Engineer: The target is the molybdopterin synthase sulfur carrier subunit from Myxococcota, possibly one domain of it: MGITVLYFAAARDHAGTSEERFEVAAGATVAGLRAQIEERHVALAGKLGQVRFARNERFVPETEVLADGDTVAVIPPVAGG

The starting binder is an antibody Fv: VH: EVKLLESGPGLVQPSQTLSLTCTVSGFSLTDFAVSWVRQPPGKGLEWIAAIWDDGSTAYNSALKSRLSINRDTSKSQVFLKMNSLQTEDTAIYFCTRLGIYLIIKYWGPGTMVTVSS VL: DIQMTQSPPSLSASLGDKVTITCQASQDVLEFLAWYQQKPGKAPRQLIRYADKLSLGTPSRFSGSGSGRDFSFSISNVASEDIASYYCLQGLTLATFGAGTKLEIK

The two are predicted to dock like this:
């Protein structure tokens, strides 16, 4: 199933792009997607420890199950509002 | 389909308390944040308050002492109270749904509030 | 609090022109900036989210760029339906709108 990933701040700099598409297995979680991101972008390996993930603009835990066509944002820590 | 609909008193007098309700549909208040934005006639937009999916809140610093935002998740309603109204509080009040942090994604049509003696 | 300085306050353009509006934040807001179009008597509509991402239904002649503190919004091939006020919003902390830009067509 197809997932669009958006990279913010330092994650964008290390990925070398602000947006990218991934293909993941049915039933994949955010944790599984994170592993694929780190595999594709060695510069991100070990640098995603403090990031938050938003599925379709909602912050989610890494146990969140993904669906086809989802957009997942990778957001490094920022000052809260 | 995401919808937000504001309701309020229309006309209120100075020093009174404004009470506004936003009724939402197409999403759960336990999943997404809602905020309020106002616009005085002929003027710009001003963000005033937000309530997140976990019930936490934030307020515009200049208005904070007069504001309270609450919700009833079972009725899909968000409530805004503003105390000590003045004529400068005359505005269209919009209910909004937020994306990441305070980025506004969806807007209600707004409700006009006139503060006049 | 973060101030947003939006320029210019008004623009007059001919059909087919390219116009550019800018917003400058007093502090780093990363990419948490959006652009809204508001027509008289209507609620605002999001055109650009997260600095440079087109929102659903936004024509490709609209664009956004920038990060951190300096942001630009452009309309290529300005059309009569683009007559509106345009606002930037930083949404990182205690949300702040720019003062707006009124676009008129000559």
């Amino acid at each position: 199933m197809g997932i669009t990933v958006l990279y913010f701040a330092a994650a964008r700099d290390h990925a070398g792009t602000s947006e990218e598409r991934f293909e993941v297995a049915a039933g994949a979680t955010v944790a599984g997607l994170r592993a694929q991101i780190e595999e594709r972008h060695v510069a991100l390996a070990g640098k995603l420890g403090q990031v938050r993930f938003a599925r379709n603009e909602r912050f989610v835990p890494e146990t969140e199950v993904l669906a086809d066509g989802d957009t997942v944002a990778v957001i490094p820590p920022v000052a809260g509002g | 389909e995401v919808k937000l609909l504001e309701s309020g008193p229309g006309l209120v007098q100075p020093s009174q308390t404004l009470s506004l309700t936003c009724t939402v549909s197409g999403f759960s208040l336990t999943d997404f944040a809602v905020s309020w934005v106002r616009q005085p006639p002929g003027k710009g937009l001003e963000w005033i308050a937000a309530i997140w999916d976990d019930g936490s809140t934030a307020y515009n610093s200049a208005l904070k002492s007069r504001l309270s935002i609450n919700r009833d998740t079972s009725k899909s309603q968000v409530f805004l109270k503003m105390n000590s109204l003045q004529t400068e509080d005359t505005a269209i009040y919009f209910c909004t749904r937020l994306g990441i942090y305070l980025i506004i994604k969806y807007w209600g049509p707004g409700t006009m509030v006139t503060v006049s003696s | 609090d973060i101030q947003m300085t939006q320029s210019p306050p008004s623009l007059s353009a001919s059909l087919g022109d390219k116009v550019t509006i800018t917003c400058q934040a007093s502090q780093d807001v990363l990419e948490f900036l959006a652009w809204y179009q508001q027509k008289p008597g209507k609620a605002p509509r999001q055109l650009i989210r997260y600095a440079d991402k087109l929102s659903l239904g936004t024509p490709s002649r609209f664009s956004g760029s920038g990060s951190g503190r300096d942001f630009s919004f452009s309309i290529s091939n300005v059309a009569s339906e683009d007559i509106a006020s345009y606002y930037c919003l930083q949404g990182l902390t205690l949300a702040t709108f720019g003062a707006g830009t009124k676009l008129e067509i000559k």

What does the site look like?

Analyst: All structures and binding effects here are computed predictions, and none is a measurement. Numbering runs sequentially along each chain, and residues without a chain label are the target's.

The target offers a nonpolar surface of Phe8, Ala54, Phe59, Ile75 and Val78, with charged Arg12, Glu57 and Arg58 nearby. Heavy-chain Ile100 and Tyr101, in CDR-H3, cover the nonpolar part. Heavy-chain Lys105 forms a salt bridge with Glu57, and light-chain Glu31 forms one with Arg12.

Engineer: What does the first round give, with phenylalanine in place of heavy-chain Tyr101?

Analyst: It is superior to the start by the score and becomes the best design so far. Tyrosine lies against Phe59 and Val78, whereas phenylalanine meets Ile75 and Val78. Heavy-chain Ile100 also leaves Phe59. Without its hydroxyl, the ring probably suits these aliphatic neighbors better.

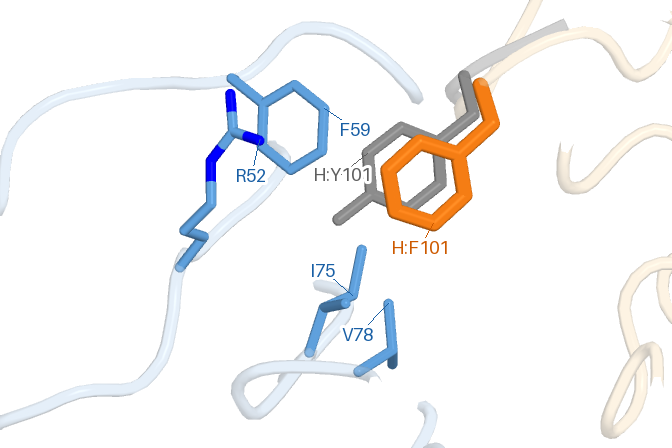
Phenylalanine (orange) in place of heavy-chain Tyr101 (gray), with target Arg52, Phe59, Ile75 and Val78 in blue. Dashes in these pictures mark polar contacts in a single prediction; the discussion ignores those that don't recur across predictions.

Engineer: Building on that, what about asparagine in place of heavy-chain Asp31?

Analyst: That is computed to be strongly unfavorable, so aspartate stays. Both side chains rest against Arg58 from CDR-H1, so the contacts don't explain the drop. Losing a negative charge near the arginine is a possible cause.

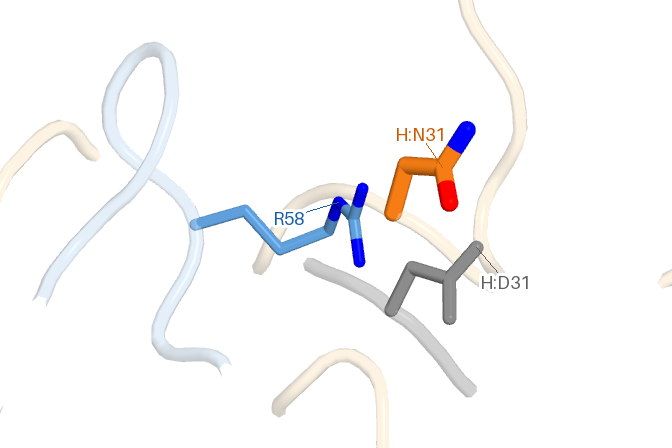
Asparagine in place of heavy-chain Asp31, beside target Arg58.

Engineer: And threonine in place of heavy-chain Ile100, with phenylalanine in place of light-chain Leu30?

Analyst: By the score, the pair is far inferior to the best design so far. Isoleucine touches Phe8, Ala54, Glu57 and Ile75, while threonine reaches only Phe59. In CDR-L1, phenylalanine keeps leucine's contact with Val78 and adds Ala9. Lost nonpolar packing in CDR-H3 may be the cost, but neither mutation is tested alone.

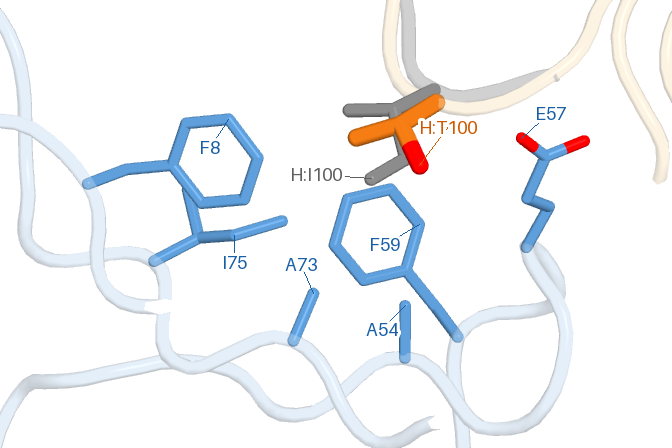
Threonine in place of heavy-chain Ile100, with target Phe8, Ala54, Glu57, Phe59 and Ile75.

Engineer: How about valine in place of heavy-chain Ile100 and glycine in place of light-chain Glu31?

Analyst: Together they are computed to be highly unfavorable. No reliable pose emerges, so the new contacts are unknown. Valine shortens a side chain that reaches Phe8 and Ile75. Glycine removes the CDR-L1 glutamate that lies on Phe8, hydrogen-bonds to the Ala9 backbone and pairs with Arg12. Either loss could matter.

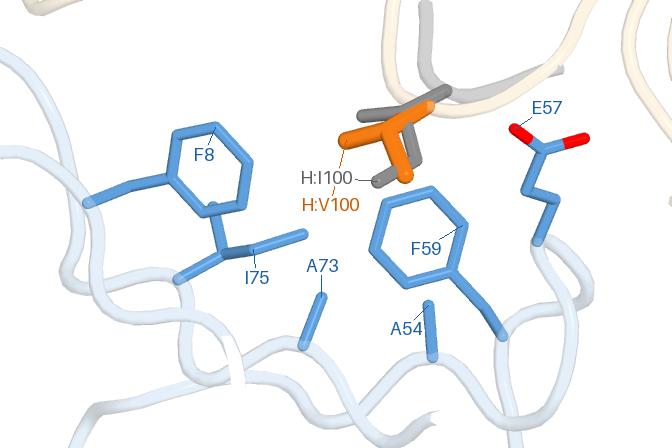
Valine in place of heavy-chain Ile100, with target Phe8, Ala54, Glu57 and Ile75.

Engineer: What comes of leucine in place of heavy-chain Ile100 and isoleucine in place of light-chain Leu30?

Analyst: This pair is superior by the score, and both mutations carry forward. The new leucine keeps Phe8, Glu57 and Ile75 and trades Ala54 for Phe59. The new isoleucine holds Val78 and adds Ala9, while heavy-chain Arg97 gains a salt bridge to Glu57. Different branching may improve the fit at unchanged size, though the credit can't be divided.

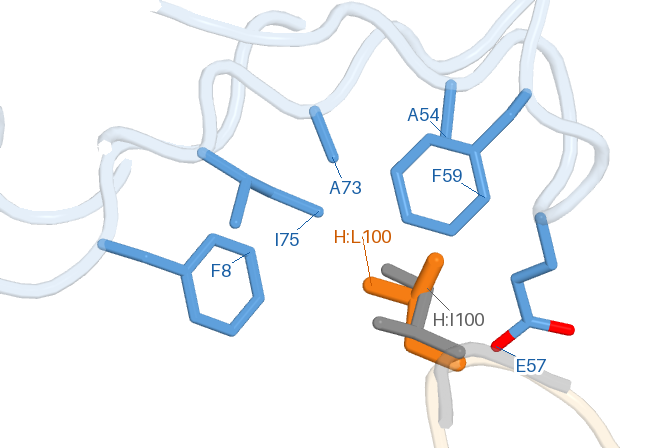
Leucine in place of heavy-chain Ile100, among target Phe8, Glu57, Phe59 and Ile75.

Engineer: Next is leucine in place of heavy-chain Phe101, with glycine in place of light-chain Glu31.

Analyst: The result is far inferior by the score. Leucine meets Phe59 instead of Ile75 and Val78. Glycine only grazes Phe8, with no bond to Ala9 or Arg12. Elsewhere, light-chain Phe32 gains Ile75 and light-chain Leu92 gains Val78, but heavy-chain Leu100 loses Phe59 and light-chain Lys53 loses Glu19. Both rounds with this glycine fare badly, though each includes another mutation.

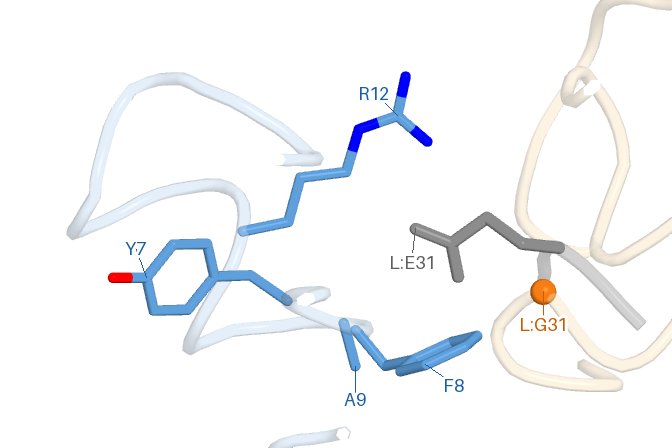
Glycine in place of light-chain Glu31, with target Tyr7, Phe8, Ala9 and Arg12.

Engineer: What about methionine in place of light-chain Phe32 and leucine in place of light-chain Tyr50?

Analyst: They are computed to be very unfavorable, and the complex can't be modelled with confidence. Both original rings lie against Phe8, and the CDR-L2 tyrosine also touches and hydrogen-bonds to Glu57. Leucine's side chain cannot make that bond, which may be part of the cost.

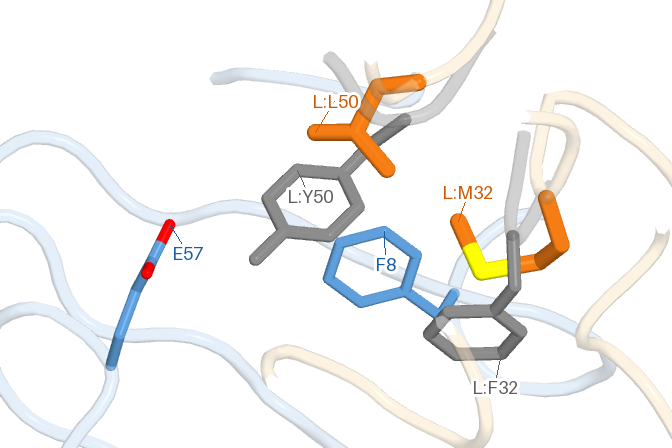
Leucine in place of light-chain Tyr50 and methionine in place of light-chain Phe32, with target Phe8 and Glu57.

Engineer: And asparagine in place of light-chain Arg49, in the framework?

Analyst: The score is essentially unchanged, so arginine stays. Arginine only brushes Glu57, while asparagine hydrogen-bonds to it. The new bond may merely offset the loss of a positive charge near that acid.

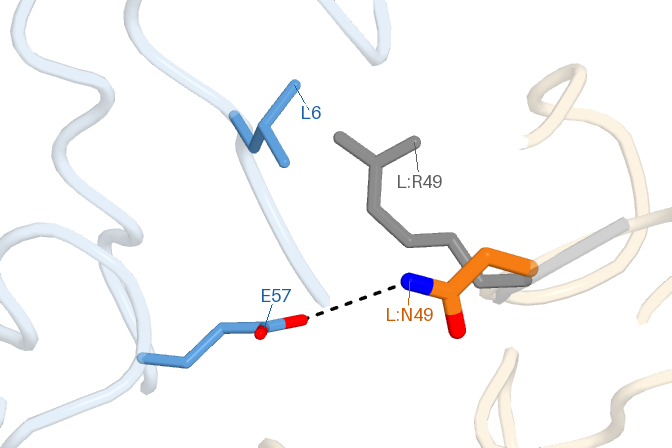
Asparagine in place of light-chain Arg49, with target Leu6 and Glu57.

Engineer: How does histidine in place of light-chain Tyr50 fare?

Analyst: It is inferior by the score, and by a wide margin. Histidine retains Phe8 but loses both packing and the hydrogen bond with Glu57, and heavy-chain Phe101 comes off Val78. This suggests that tyrosine's longer reach and hydroxyl matter here.

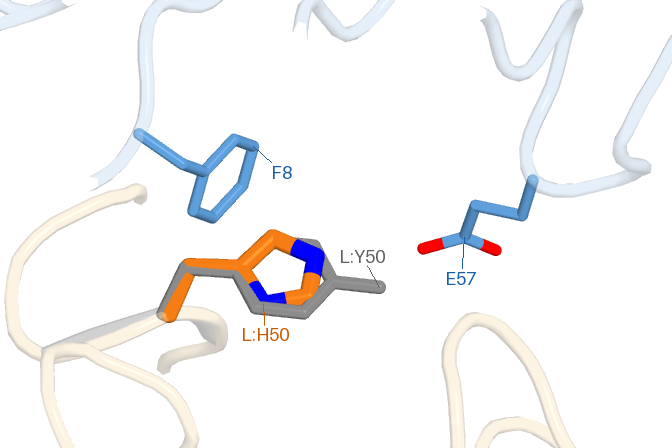
Histidine in place of light-chain Tyr50, with target Phe8 and Glu57.

Engineer: What does methionine in place of light-chain Ile30 do?

Analyst: It is computed to be unfavorable. Isoleucine sits against Ala9 and Val78, which methionine only skims. A long, flexible chain may be harder to accommodate here than a compact one.

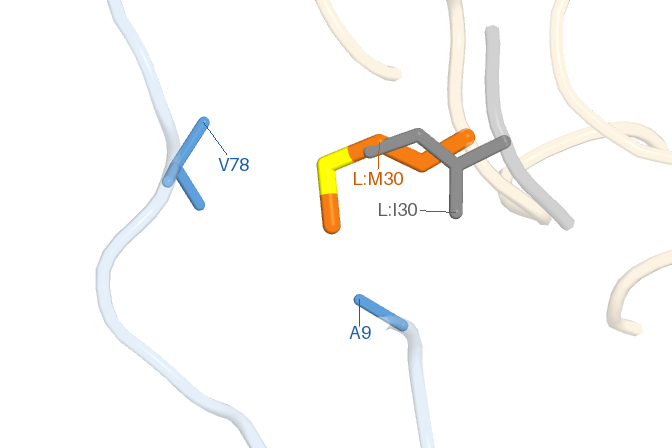
Methionine in place of light-chain Ile30, with target Ala9 and Val78.

Engineer: And phenylalanine in place of heavy-chain Trp52?

Analyst: That mutation is computed to be favorable and joins the best design so far. Neither ring makes a lasting contact with the target from this CDR-H2 position, so the contacts leave the gain unexplained.

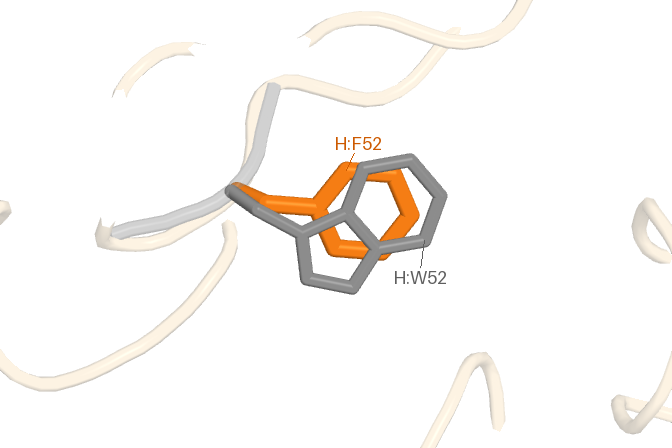
Phenylalanine in place of heavy-chain Trp52, with no target residue near enough to draw.

Engineer: On this new background, what about asparagine in place of light-chain Arg49?

Analyst: It is again about level by the score and is not kept. A hydrogen bond to Glu57 replaces arginine's glancing contact, while light-chain Lys53 loses its packing against Ser18. An added hydrogen bond need not improve predicted binding.

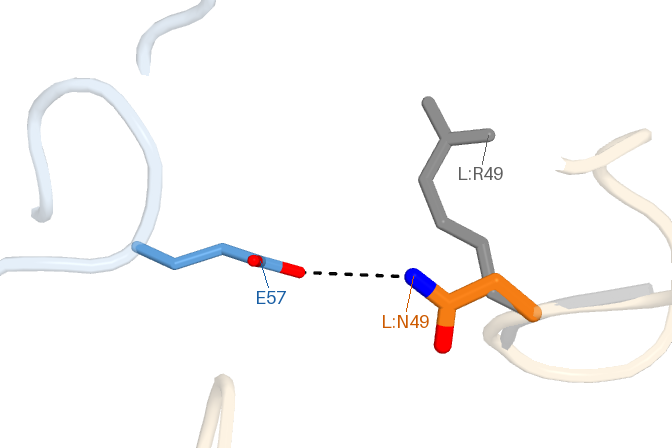
Asparagine in place of light-chain Arg49, beside target Glu57.

Engineer: What happens with threonine in place of heavy-chain Phe101?

Analyst: The computed effect is strongly unfavorable. The ring now spans Ile75, Val78 and Gly81, whereas threonine finds no stable partner. Heavy-chain Phe32 also loses Glu57. A small polar side chain apparently cannot cover this nonpolar stretch.

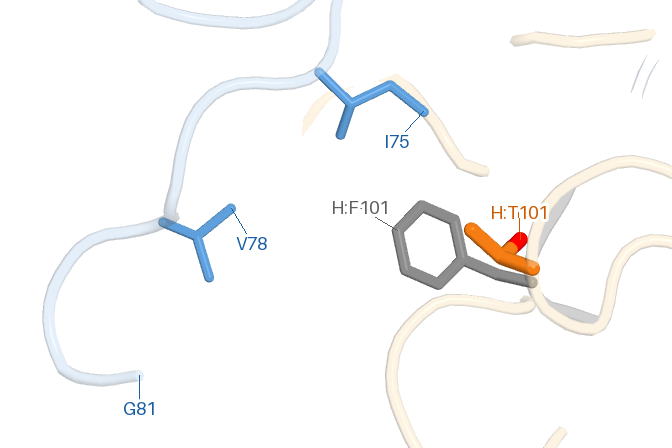
Threonine in place of heavy-chain Phe101, with target Ile75, Val78 and Gly81.

Engineer: And glutamate in place of heavy-chain Asp31, with asparagine in place of heavy-chain Leu100?

Analyst: That design is far inferior by the score and yields no trustworthy pose. Beforehand, aspartate touches Arg58, and leucine contacts Phe8, Glu57, Phe59 and Ile75. Glutamate preserves the charge, so an amide in leucine's largely nonpolar surroundings seems the likelier problem, but this round can't separate them.

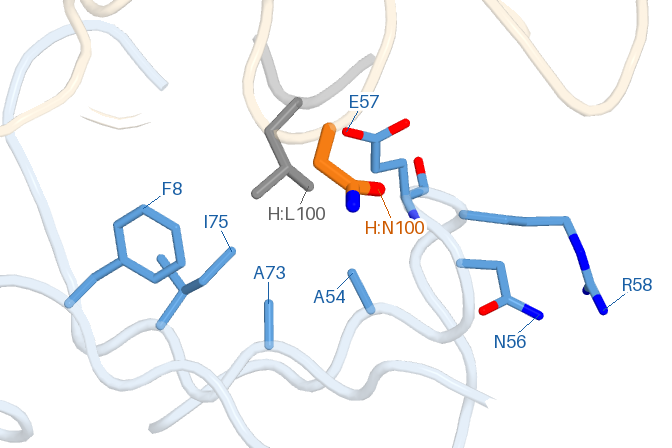
Asparagine in place of heavy-chain Leu100, laid onto the earlier design's pose, with target Phe8, Ala54, Glu57 and Ile75.

Engineer: How about isoleucine in place of light-chain Phe32?

Analyst: It is computed to be about neutral, and phenylalanine stays. Either side chain meets Phe8 from CDR-L1. Around it, heavy-chain Phe101 trades Val78 for Phe8, light-chain Leu92 picks up Val78, and heavy-chain Leu100 loses Phe59. Nonpolar bulk seems sufficient here, even without a ring.

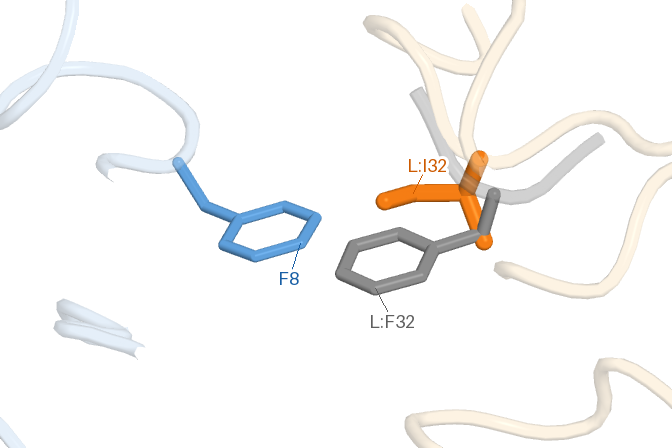
Isoleucine in place of light-chain Phe32, beside target Phe8.

Engineer: What about threonine in place of light-chain Ile30?

Analyst: The score hardly moves, so isoleucine remains. Threonine gives up Val78 and only grazes Ala9. Light-chain Leu92 takes over Val78, and light-chain Lys53 loses packing with Ser18. Since methionine also loosens these contacts, lost packing alone can't explain its penalty. Threonine's compact shape, or the leucine's compensation, may make the difference.

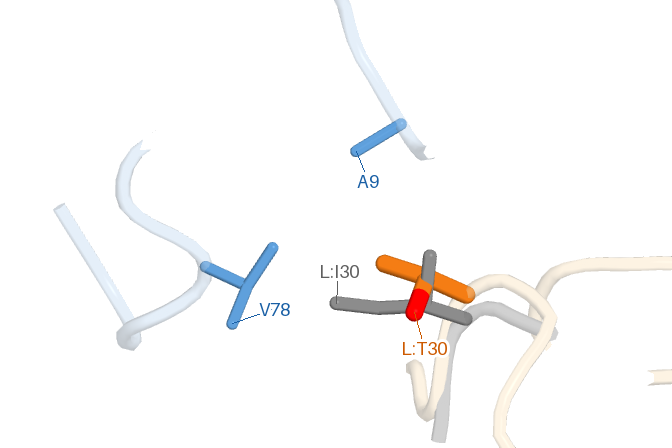
Threonine in place of light-chain Ile30, with target Ala9 and Val78.

Engineer: And arginine in place of light-chain Lys53?

Analyst: By the score it is inferior. The CDR-L2 lysine lies along Leu6, Ser18 and Glu19 and hydrogen-bonds to Ser18. Arginine instead bonds to the backbones of Tyr7 and Ser18 and touches Phe8, bringing its charge close to Arg12. That repulsion may outweigh the gains, which include a salt bridge from light-chain Arg49 to Glu57 and contact between light-chain Leu92 and Val78.

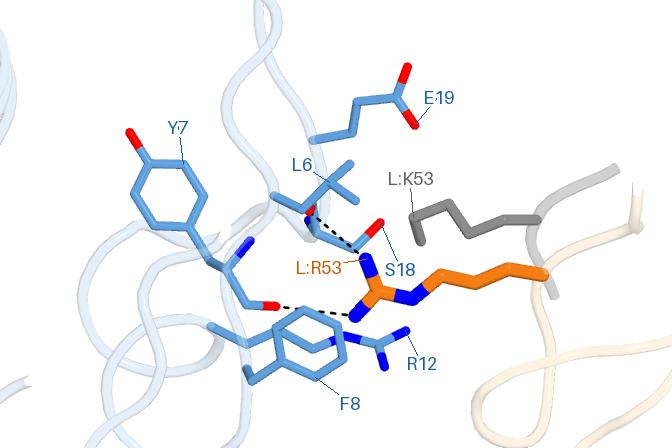
Arginine in place of light-chain Lys53, with target Tyr7, Phe8, Arg12 and Ser18.

Engineer: What does threonine in place of light-chain Lys53 give?

Analyst: It too is computed to be unfavorable. Threonine keeps only Leu6, and heavy-chain Phe101 loses Ile75. Light-chain Arg49 gains a salt bridge to Glu57, light-chain Tyr50 reaches Leu6, and light-chain Asp52 hydrogen-bonds to Ser18, apparently without making up the loss. Lysine may offer the reach that threonine lacks without arginine's approach to Arg12.

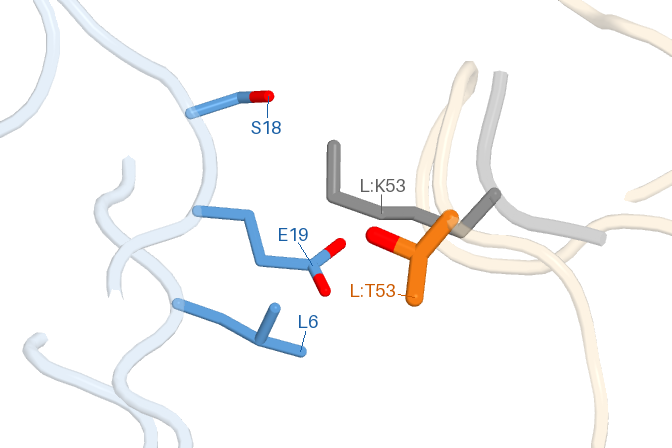
Threonine in place of light-chain Lys53, with target Leu6, Ser18 and Glu19.

Engineer: Which design is best overall?

Analyst: It is this one: VH: EVKLLESGPGLVQPSQTLSLTCTVSGFSLTDFAVSWVRQPPGKGLEWIAAIFDDGSTAYNSALKSRLSINRDTSKSQVFLKMNSLQTEDTAIYFCTRLGLFLIIKYWGPGTMVTVSS VL: DIQMTQSPPSLSASLGDKVTITCQASQDVIEFLAWYQQKPGKAPRQLIRYADKLSLGTPSRFSGSGSGRDFSFSISNVASEDIASYYCLQGLTLATFGAGTKLEIK

Its heavy-chain mutations are phenylalanine in place of Trp52, leucine in place of Ile100 and phenylalanine in place of Tyr101. It also has isoleucine in place of light-chain Leu30. It is far superior to the start by the score, and its interface is predicted with confidence.

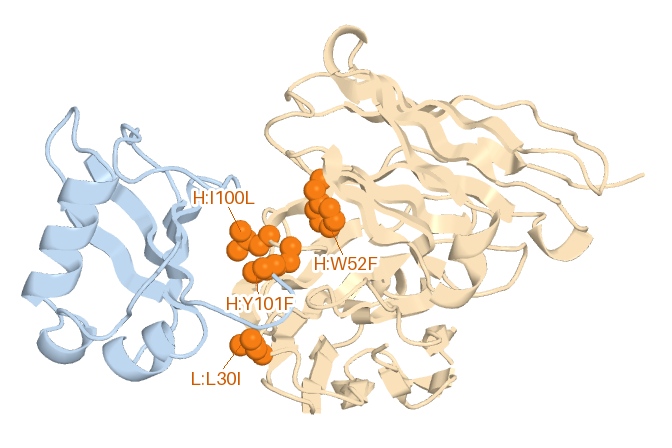
The final complex, with the target pale blue, the binder pale orange and side chains that differ from the start as orange spheres.

Engineer: So what does this target want from a binder?

Analyst: The predictions favor a nonpolar center, with heavy-chain Leu100 against Phe8, Phe59 and Ile75, and the ring of heavy-chain Phe101 across Ile75, Val78 and Gly81. Nearby there is more freedom: light-chain position 32 accepts phenylalanine or isoleucine, and light-chain position 30 accepts isoleucine or threonine, though methionine does worse.

Around that center, they favor matched polar partners. Glu57 takes a hydrogen bond from light-chain Tyr50 and salt bridges from heavy-chain Arg97 and Lys105. Heavy-chain Asp31 sits by Arg58, and light-chain Lys53 reaches Ser18. Light-chain Glu31 pairs with Arg12, though its importance is inferred only from paired mutations.

They argue against small or polar side chains at heavy-chain positions 100 and 101, removing the acids that face the target's arginines, giving up the tyrosine's bond to Glu57, and bringing positive charge close to Arg12.